The starting design is a 94-residue minibinder that lays a sheet of strands across the helices and a long loop of its target, an anti-sigma regulatory factor (a Ser/Thr protein kinase) from Synechococcales.

Target sequence: MAPPQPDAPTLSVQPSPQELRRCSEWLTEHCRNQAVPPGPTGKLDLCLNEVLANLIDHGGAAHFSCPVDLTLELADCGDRSLATLTIVDAGPAFDPLSVSRGPLPRTLAEAEPGGLGLLLVNRFMDERSYRRAGDRNVLKLGIYFSKDP

Starting binder: PLPLLYFRAYNRRSASLLLRRLEAAAEALGPGSALIVDRRRVPEAPESDEDEPGSFSTYIFVADGADAERIAAEIASDPDIDVDVNLFELDDDD

Binder residues L2, L35, V37, D38 and F61 meet the target loop running from L104 to G115. In the middle, binder R40 and Y59 reach target E50, while binder L4, Y6 and F88 cover a hydrophobic patch that includes target L46, L120 and F124. Binder Y10, V42 and S55 lie toward the target helix carrying P17, L20 and R21. All the structures and binding outcomes here are predictions, with no measured affinities behind them. Every replacement is in the binder, and each variant is compared with the parent sequence, the best design up to that point.

We begin with L to D at position 2 and E to Y at position 44, and this variant ranks lower. Binder L2 rests against target P105, R106 and T107, but aspartate loses those contacts. The binder also moves, and its R40 loses a salt bridge to target E50. Neither residue at position 44 holds a contact, so the likelier cause is a short, charged side chain replacing a hydrophobic one at position 2.

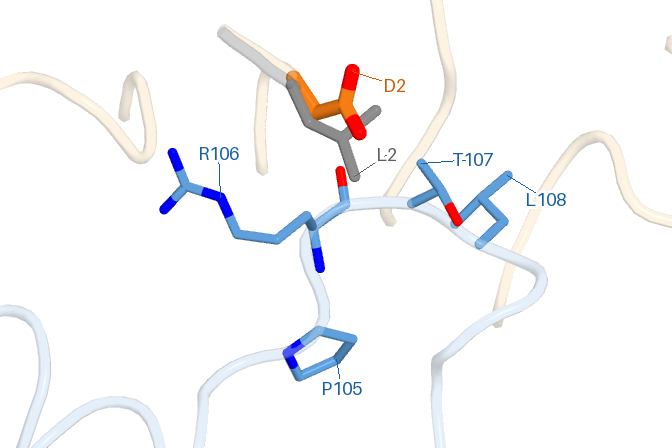
L to D at position 2 beside target P105, R106, T107 and L108, with the old side chain gray, the new one orange and target residues blue. The close-ups each come from a single predicted structure, whose polar contacts are dashed; the text follows the consensus of the predictions, so the two can differ.

With F to L at position 7 and E to D at position 44, predicted affinity increases. Neither position engages the target before or after, so any effect is presumably indirect. Binder D38 gains a hydrogen bond to the backbone of target G115, while binder V42 leaves target I56. We cannot say which replacement matters, and both go into the parent sequence.

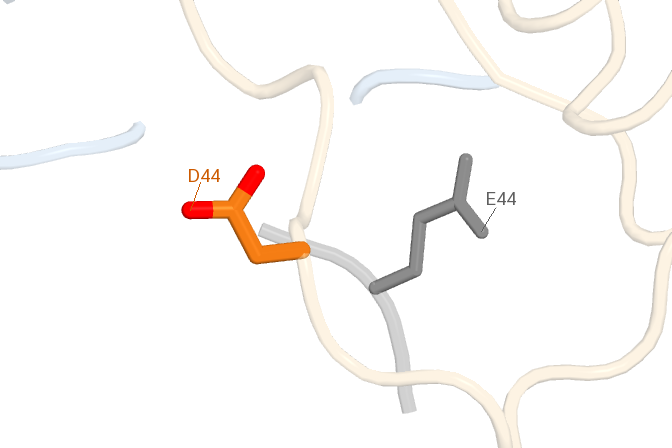
E to D at position 44, with the old binder overlaid on the new pose and no target residue near enough to draw.

The next variant combines R to F at position 8, Y to H at position 10, A to V at position 34 and V to I at position 37. It ranks far lower. Binder R8 hydrogen-bonds to target S24 and N49 and forms a salt bridge with D45; phenylalanine still touches N49 but can make none of those bonds. Histidine adds a hydrogen bond to target R21, and position 34 still only grazes the target. Isoleucine gives up the valine's contacts with target P113 and L116. The lost arginine bonds are a plausible cause, though not an isolated one.

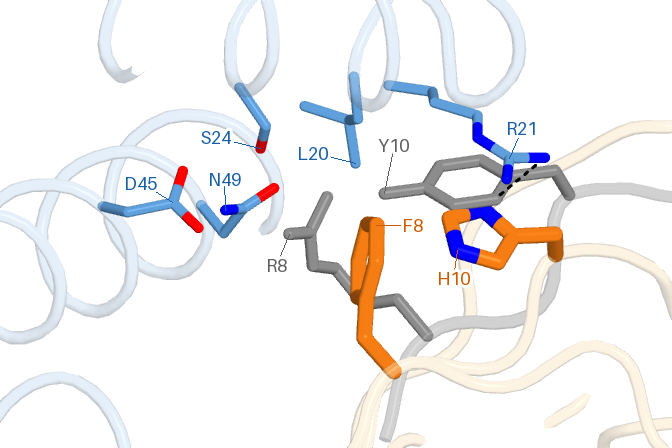
R to F at position 8 and Y to H at position 10, with target R21, S24, D45 and N49.

Now take L to E at position 2, A to L at position 34, R to E at position 41 and Y to Q at position 59. Predicted affinity decreases sharply. Glutamine keeps the tyrosine's hydrogen bond to target E50 but loses the ring's contacts with L46, L116 and L120, and glutamate at position 2 only brushes the target loop. Positions 34 and 41 had little contact to lose. New hydrogen bonds from binder Y6 and S57 to target E50 apparently cannot make up for the hydrophobic losses.

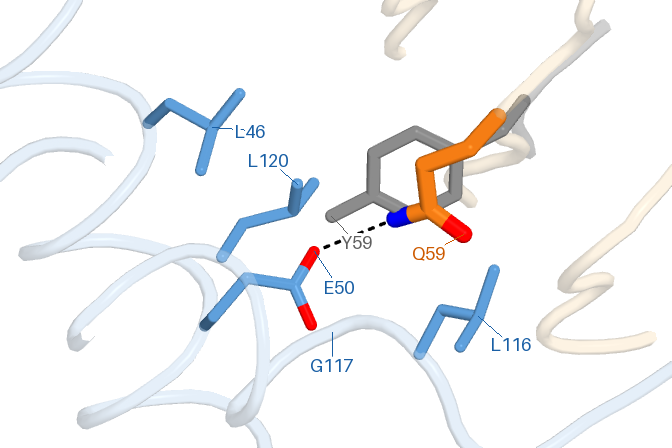
Y to Q at position 59 among target L46, E50, L116, G117 and L120.

Pairing V to I at position 42 with T to F at position 58 leaves the ranking about the same. Neither position holds onto the target in either model. A few contacts lapse elsewhere, including that of binder P53 with target Q18, and the parent sequence stays.

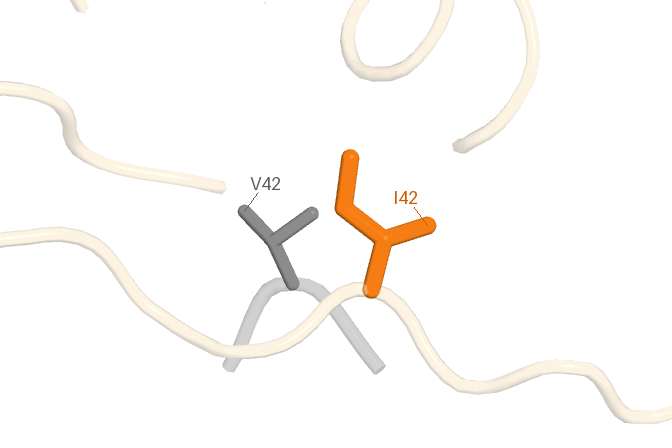
V to I at position 42, with no target residue close enough to show.

A variant with R to Y at position 8 and D to F at position 38 is predicted to bind far more weakly. It has no reliable placement on the target, so we can read only the old contacts. Binder D38 hydrogen-bonds to the backbone of target G115, L116 and G117. A carboxylate suits the exposed backbone NH groups of such a glycine-rich stretch, and a phenyl ring cannot stand in for it. The salt bridge from binder R8 is removed too, so either replacement could be responsible.

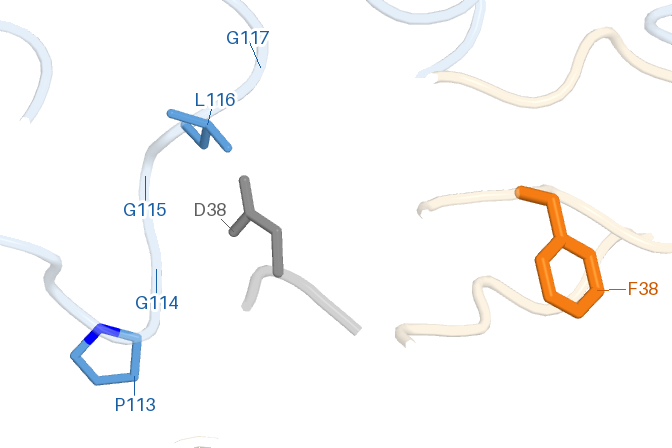
D to F at position 38, overlaid on the earlier design's pose beside target P113 through G117.

For L to F at position 2 with D to M at position 93, predicted affinity decreases. Methionine improves the contact with target R123, but phenylalanine only skims the P105 to L108 stretch where leucine sat snugly. Binder L4 also leaves target L116. This suggests that shape matters at position 2 as well as hydrophobicity.

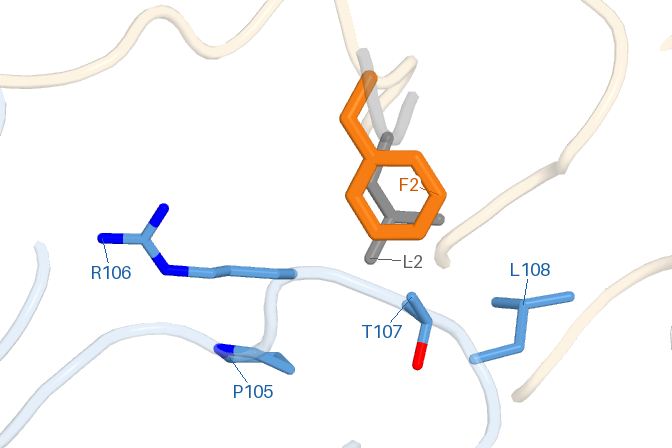
L to F at position 2 next to target P105, R106, T107 and L108.

Then come L to T at position 4, A to L at position 34, R to Y at position 41 and N to S at position 86. The variant ranks lower. Binder L4 lies against target L116 and L120, and the smaller, more polar threonine reaches neither. The other replaced residues were marginal contacts, which makes position 4 the leading suspect, although binder F88 also slips off target G42 and K43.

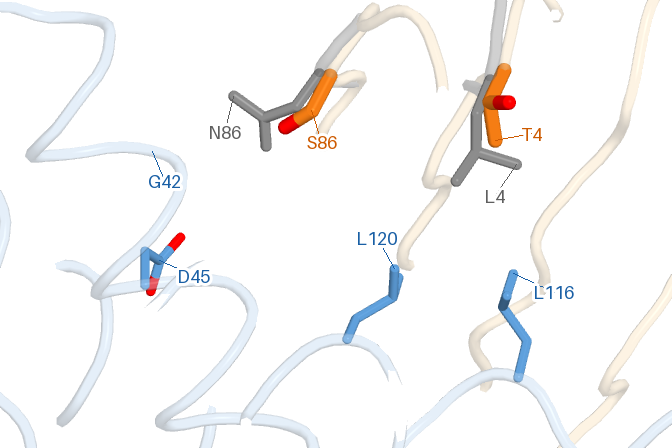
L to T at position 4 and N to S at position 86, with target G42, D45, L116 and L120.

Consider L to M at position 2, L to W at position 4, Y to L at position 6 and S to D at position 57. This variant ranks far lower, and its position on the target is too uncertain to interpret. It alters the first strand's contacts with the target loop and with target L46, L116 and L120 all at once. Tryptophan may be too bulky, and aspartate may be repelled by nearby target E50, but both are conjectures.

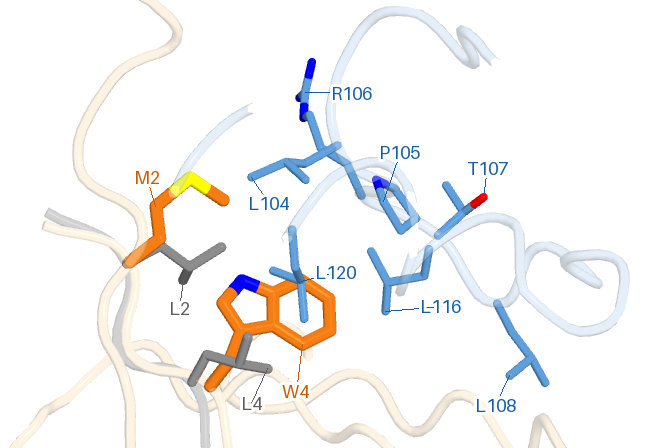
L to W at position 4 and L to M at position 2, with target L104 through L108, L116 and L120.

Another variant carries S to N at position 55, Y to F at position 59, F to G at position 61 and L to P at position 90, and predicted affinity decreases greatly. Asparagine keeps the contact with target L20. Phenylalanine at position 59 retains much of the packing but lacks the hydroxyl that bonds to target E50. Glycine removes a ring nestled among target P105, L108, A111 and L116, and proline abandons target L104 and F124. So much lost hydrophobic surface probably accounts for a good part of the drop.

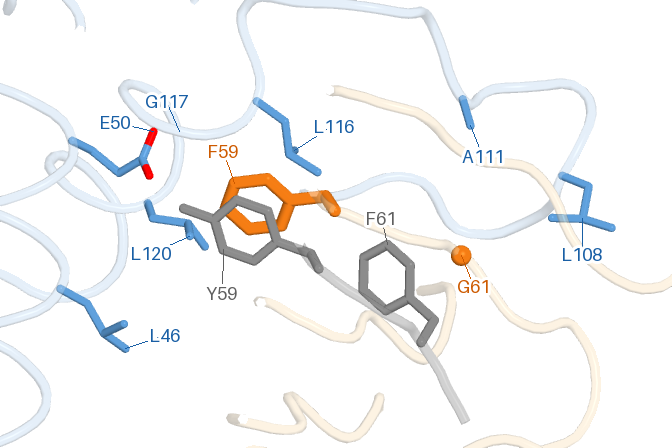
Y to F at position 59 and F to G at position 61, with target L46, E50, L108, A111, L116 and L120.

With Y to N at position 10, D to G at position 38, R to Y at position 40 and L to K at position 90, the design is predicted to bind much more weakly. Position 10 leaves target R21, position 38 loses its bonds to the glycine-rich stretch, and position 90 leaves target L104 and F124. Tyrosine at position 40 trades the salt bridge with target E50 for contact with L20. The binder settles differently, and no single loss can be blamed.

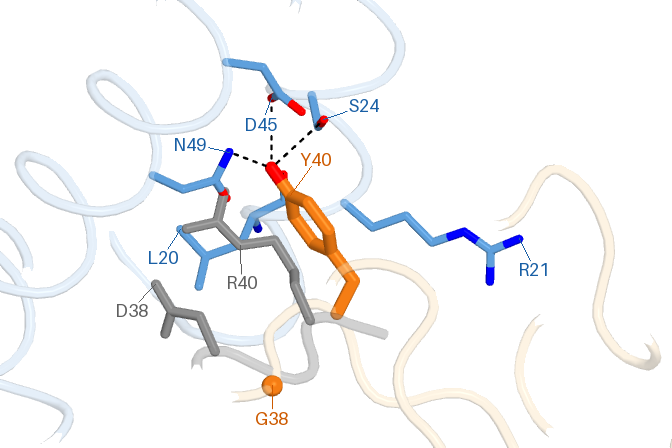
R to Y at position 40 and D to G at position 38, with the old binder overlaid on the new pose and target L20, R21, S24, D45 and N49 drawn.

After V to P at position 37 and R to S at position 41, predicted affinity is essentially unchanged. Proline gives up target P113 and L116 for a light touch on G114, and serine drops a faint contact with target D57. Binder D38 also comes near the like charge of target E50. The contacts do not explain why this costs so little, and the parent sequence is kept.

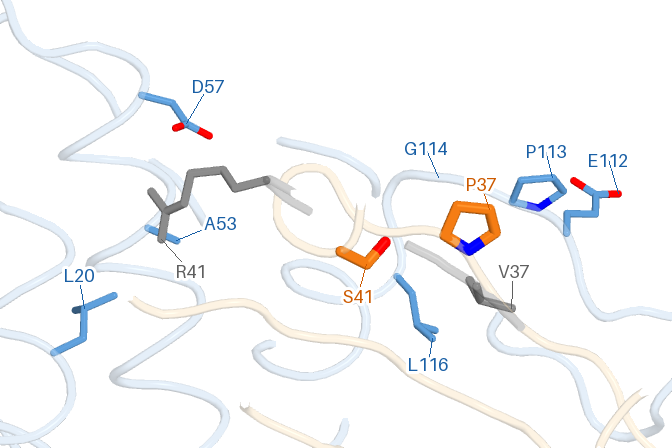
V to P at position 37 and R to S at position 41, with target A53, D57, P113, G114 and L116.

Next are V to I at position 42, P to S at position 43, S to V at position 55 and S to A at position 77. This variant is predicted to bind more tightly. Isoleucine now fits among target P17, L20, A53 and I56, while valine maintains the contact with L20. Serine grazes target P17, and position 77 stays clear of the interface. Binder R40 gains a hydrogen bond to target N54, and binder D38 now bonds to the backbone from G114 to L116. The same isoleucine made no lasting contact earlier, so its new neighbours may help seat it. All four replacements enter the parent sequence.

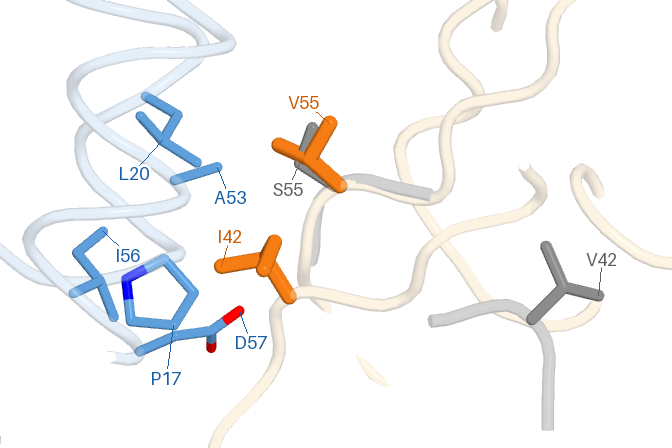
V to I at position 42 and S to V at position 55, with the old binder overlaid on the new pose near target P17, L20, A53, I56 and D57.

On that background, D to T at position 38, S to A at position 43, V to K at position 55 and D to L at position 94 rank far lower. Threonine merely brushes target G114, without the aspartate's backbone bonds, and lysine leaves target L20. Positions 43 and 94 lose or gain only faint contacts. The binder shifts, plausibly because it has lost its hold on both the loop and the helix.

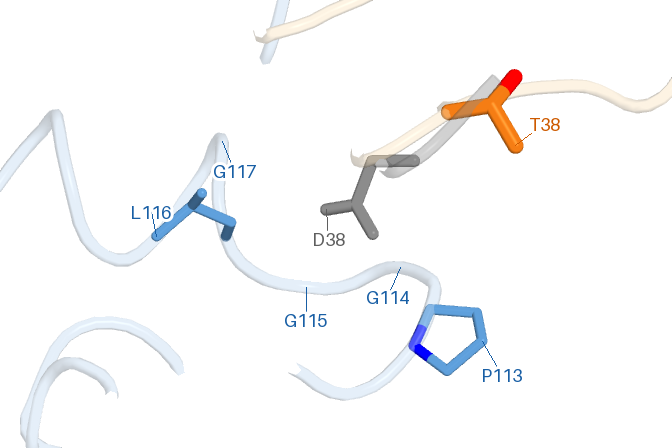
D to T at position 38 beside target P113, G114, G115, L116 and G117.

Combining I to V at position 36 with D to V at position 38, we see predicted affinity decrease steeply. Position 36 stays off the target, while valine at position 38 has no side-chain oxygen to accept hydrogen bonds and loses the loop altogether. Binder I42 also leaves target L20. With such a mild companion replacement, this is strong, though not isolated, evidence for the aspartate.

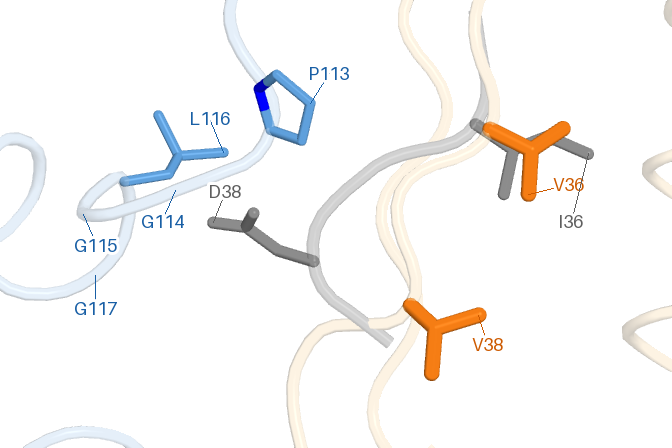
D to V at position 38 and I to V at position 36, with target P113 through G117.

A variant with D to V at position 38, S to P at position 43, V to S at position 55 and Y to F at position 59 ranks far lower. None of the new residues keeps a contact, so the bonds to the target loop go, along with packing against target L20, L46, L116 and L120. The binder is displaced, and its R39 takes over from R40 at target E50. Valine at position 38 has already accompanied a large drop, so the other replacements are hard to judge.

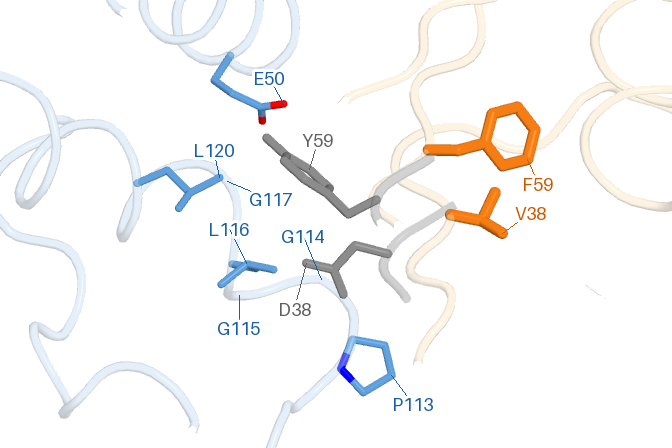
D to V at position 38 and Y to F at position 59, with target E50, P113 through G117 and L120.

The best design overall carries F to L at position 7, V to I at position 42, P to S at position 43, E to D at position 44, S to V at position 55 and S to A at position 77. It ranks far higher than the start, and its interface is modelled with confidence.

Final binder: PLPLLYLRAYNRRSASLLLRRLEAAAEALGPGSALIVDRRRISDAPESDEDEPGVFSTYIFVADGADAERIAAEIAADPDIDVDVNLFELDDDD

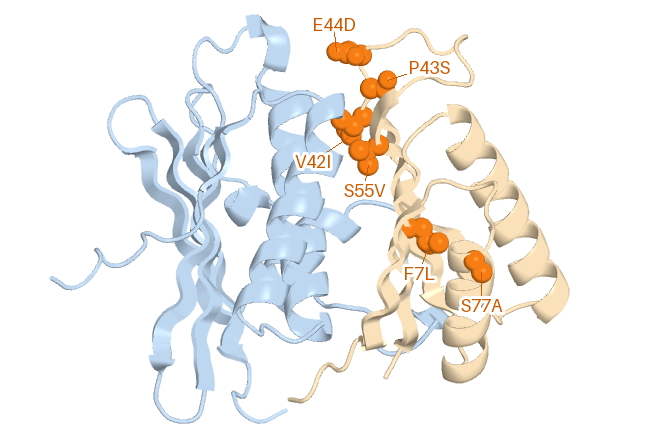
The final complex, with the target pale blue, the binder pale orange and side chains that differ from the start as orange spheres.

What does this target want from a binder? Remembering that replacements always came in groups, the predictions most consistently favor aspartate at binder position 38, facing the backbone of target G114 to L116. They favor arginine at position 8 for target S24, D45 and N49, and at position 40 for target E50, N54 and D57. Tyrosine suits position 59, offering a hydroxyl to target E50 and a ring to the surrounding leucines.

Around these polar anchors, the predictions favor well-fitted hydrophobic side chains: leucine at binder positions 2, 4 and 90, phenylalanine at position 61, and isoleucine at position 42 together with serine at 43 and valine at 55. Binder L35 and F88 also contribute packing but were never varied, while positions 37 and 41 appear to allow some freedom. The changes to avoid are removing the carboxylate at position 38, putting aromatic rings in place of the arginines at 8 and 40, placing a charge or a ring at position 2, and exchanging hydrophobic packing for small or polar side chains.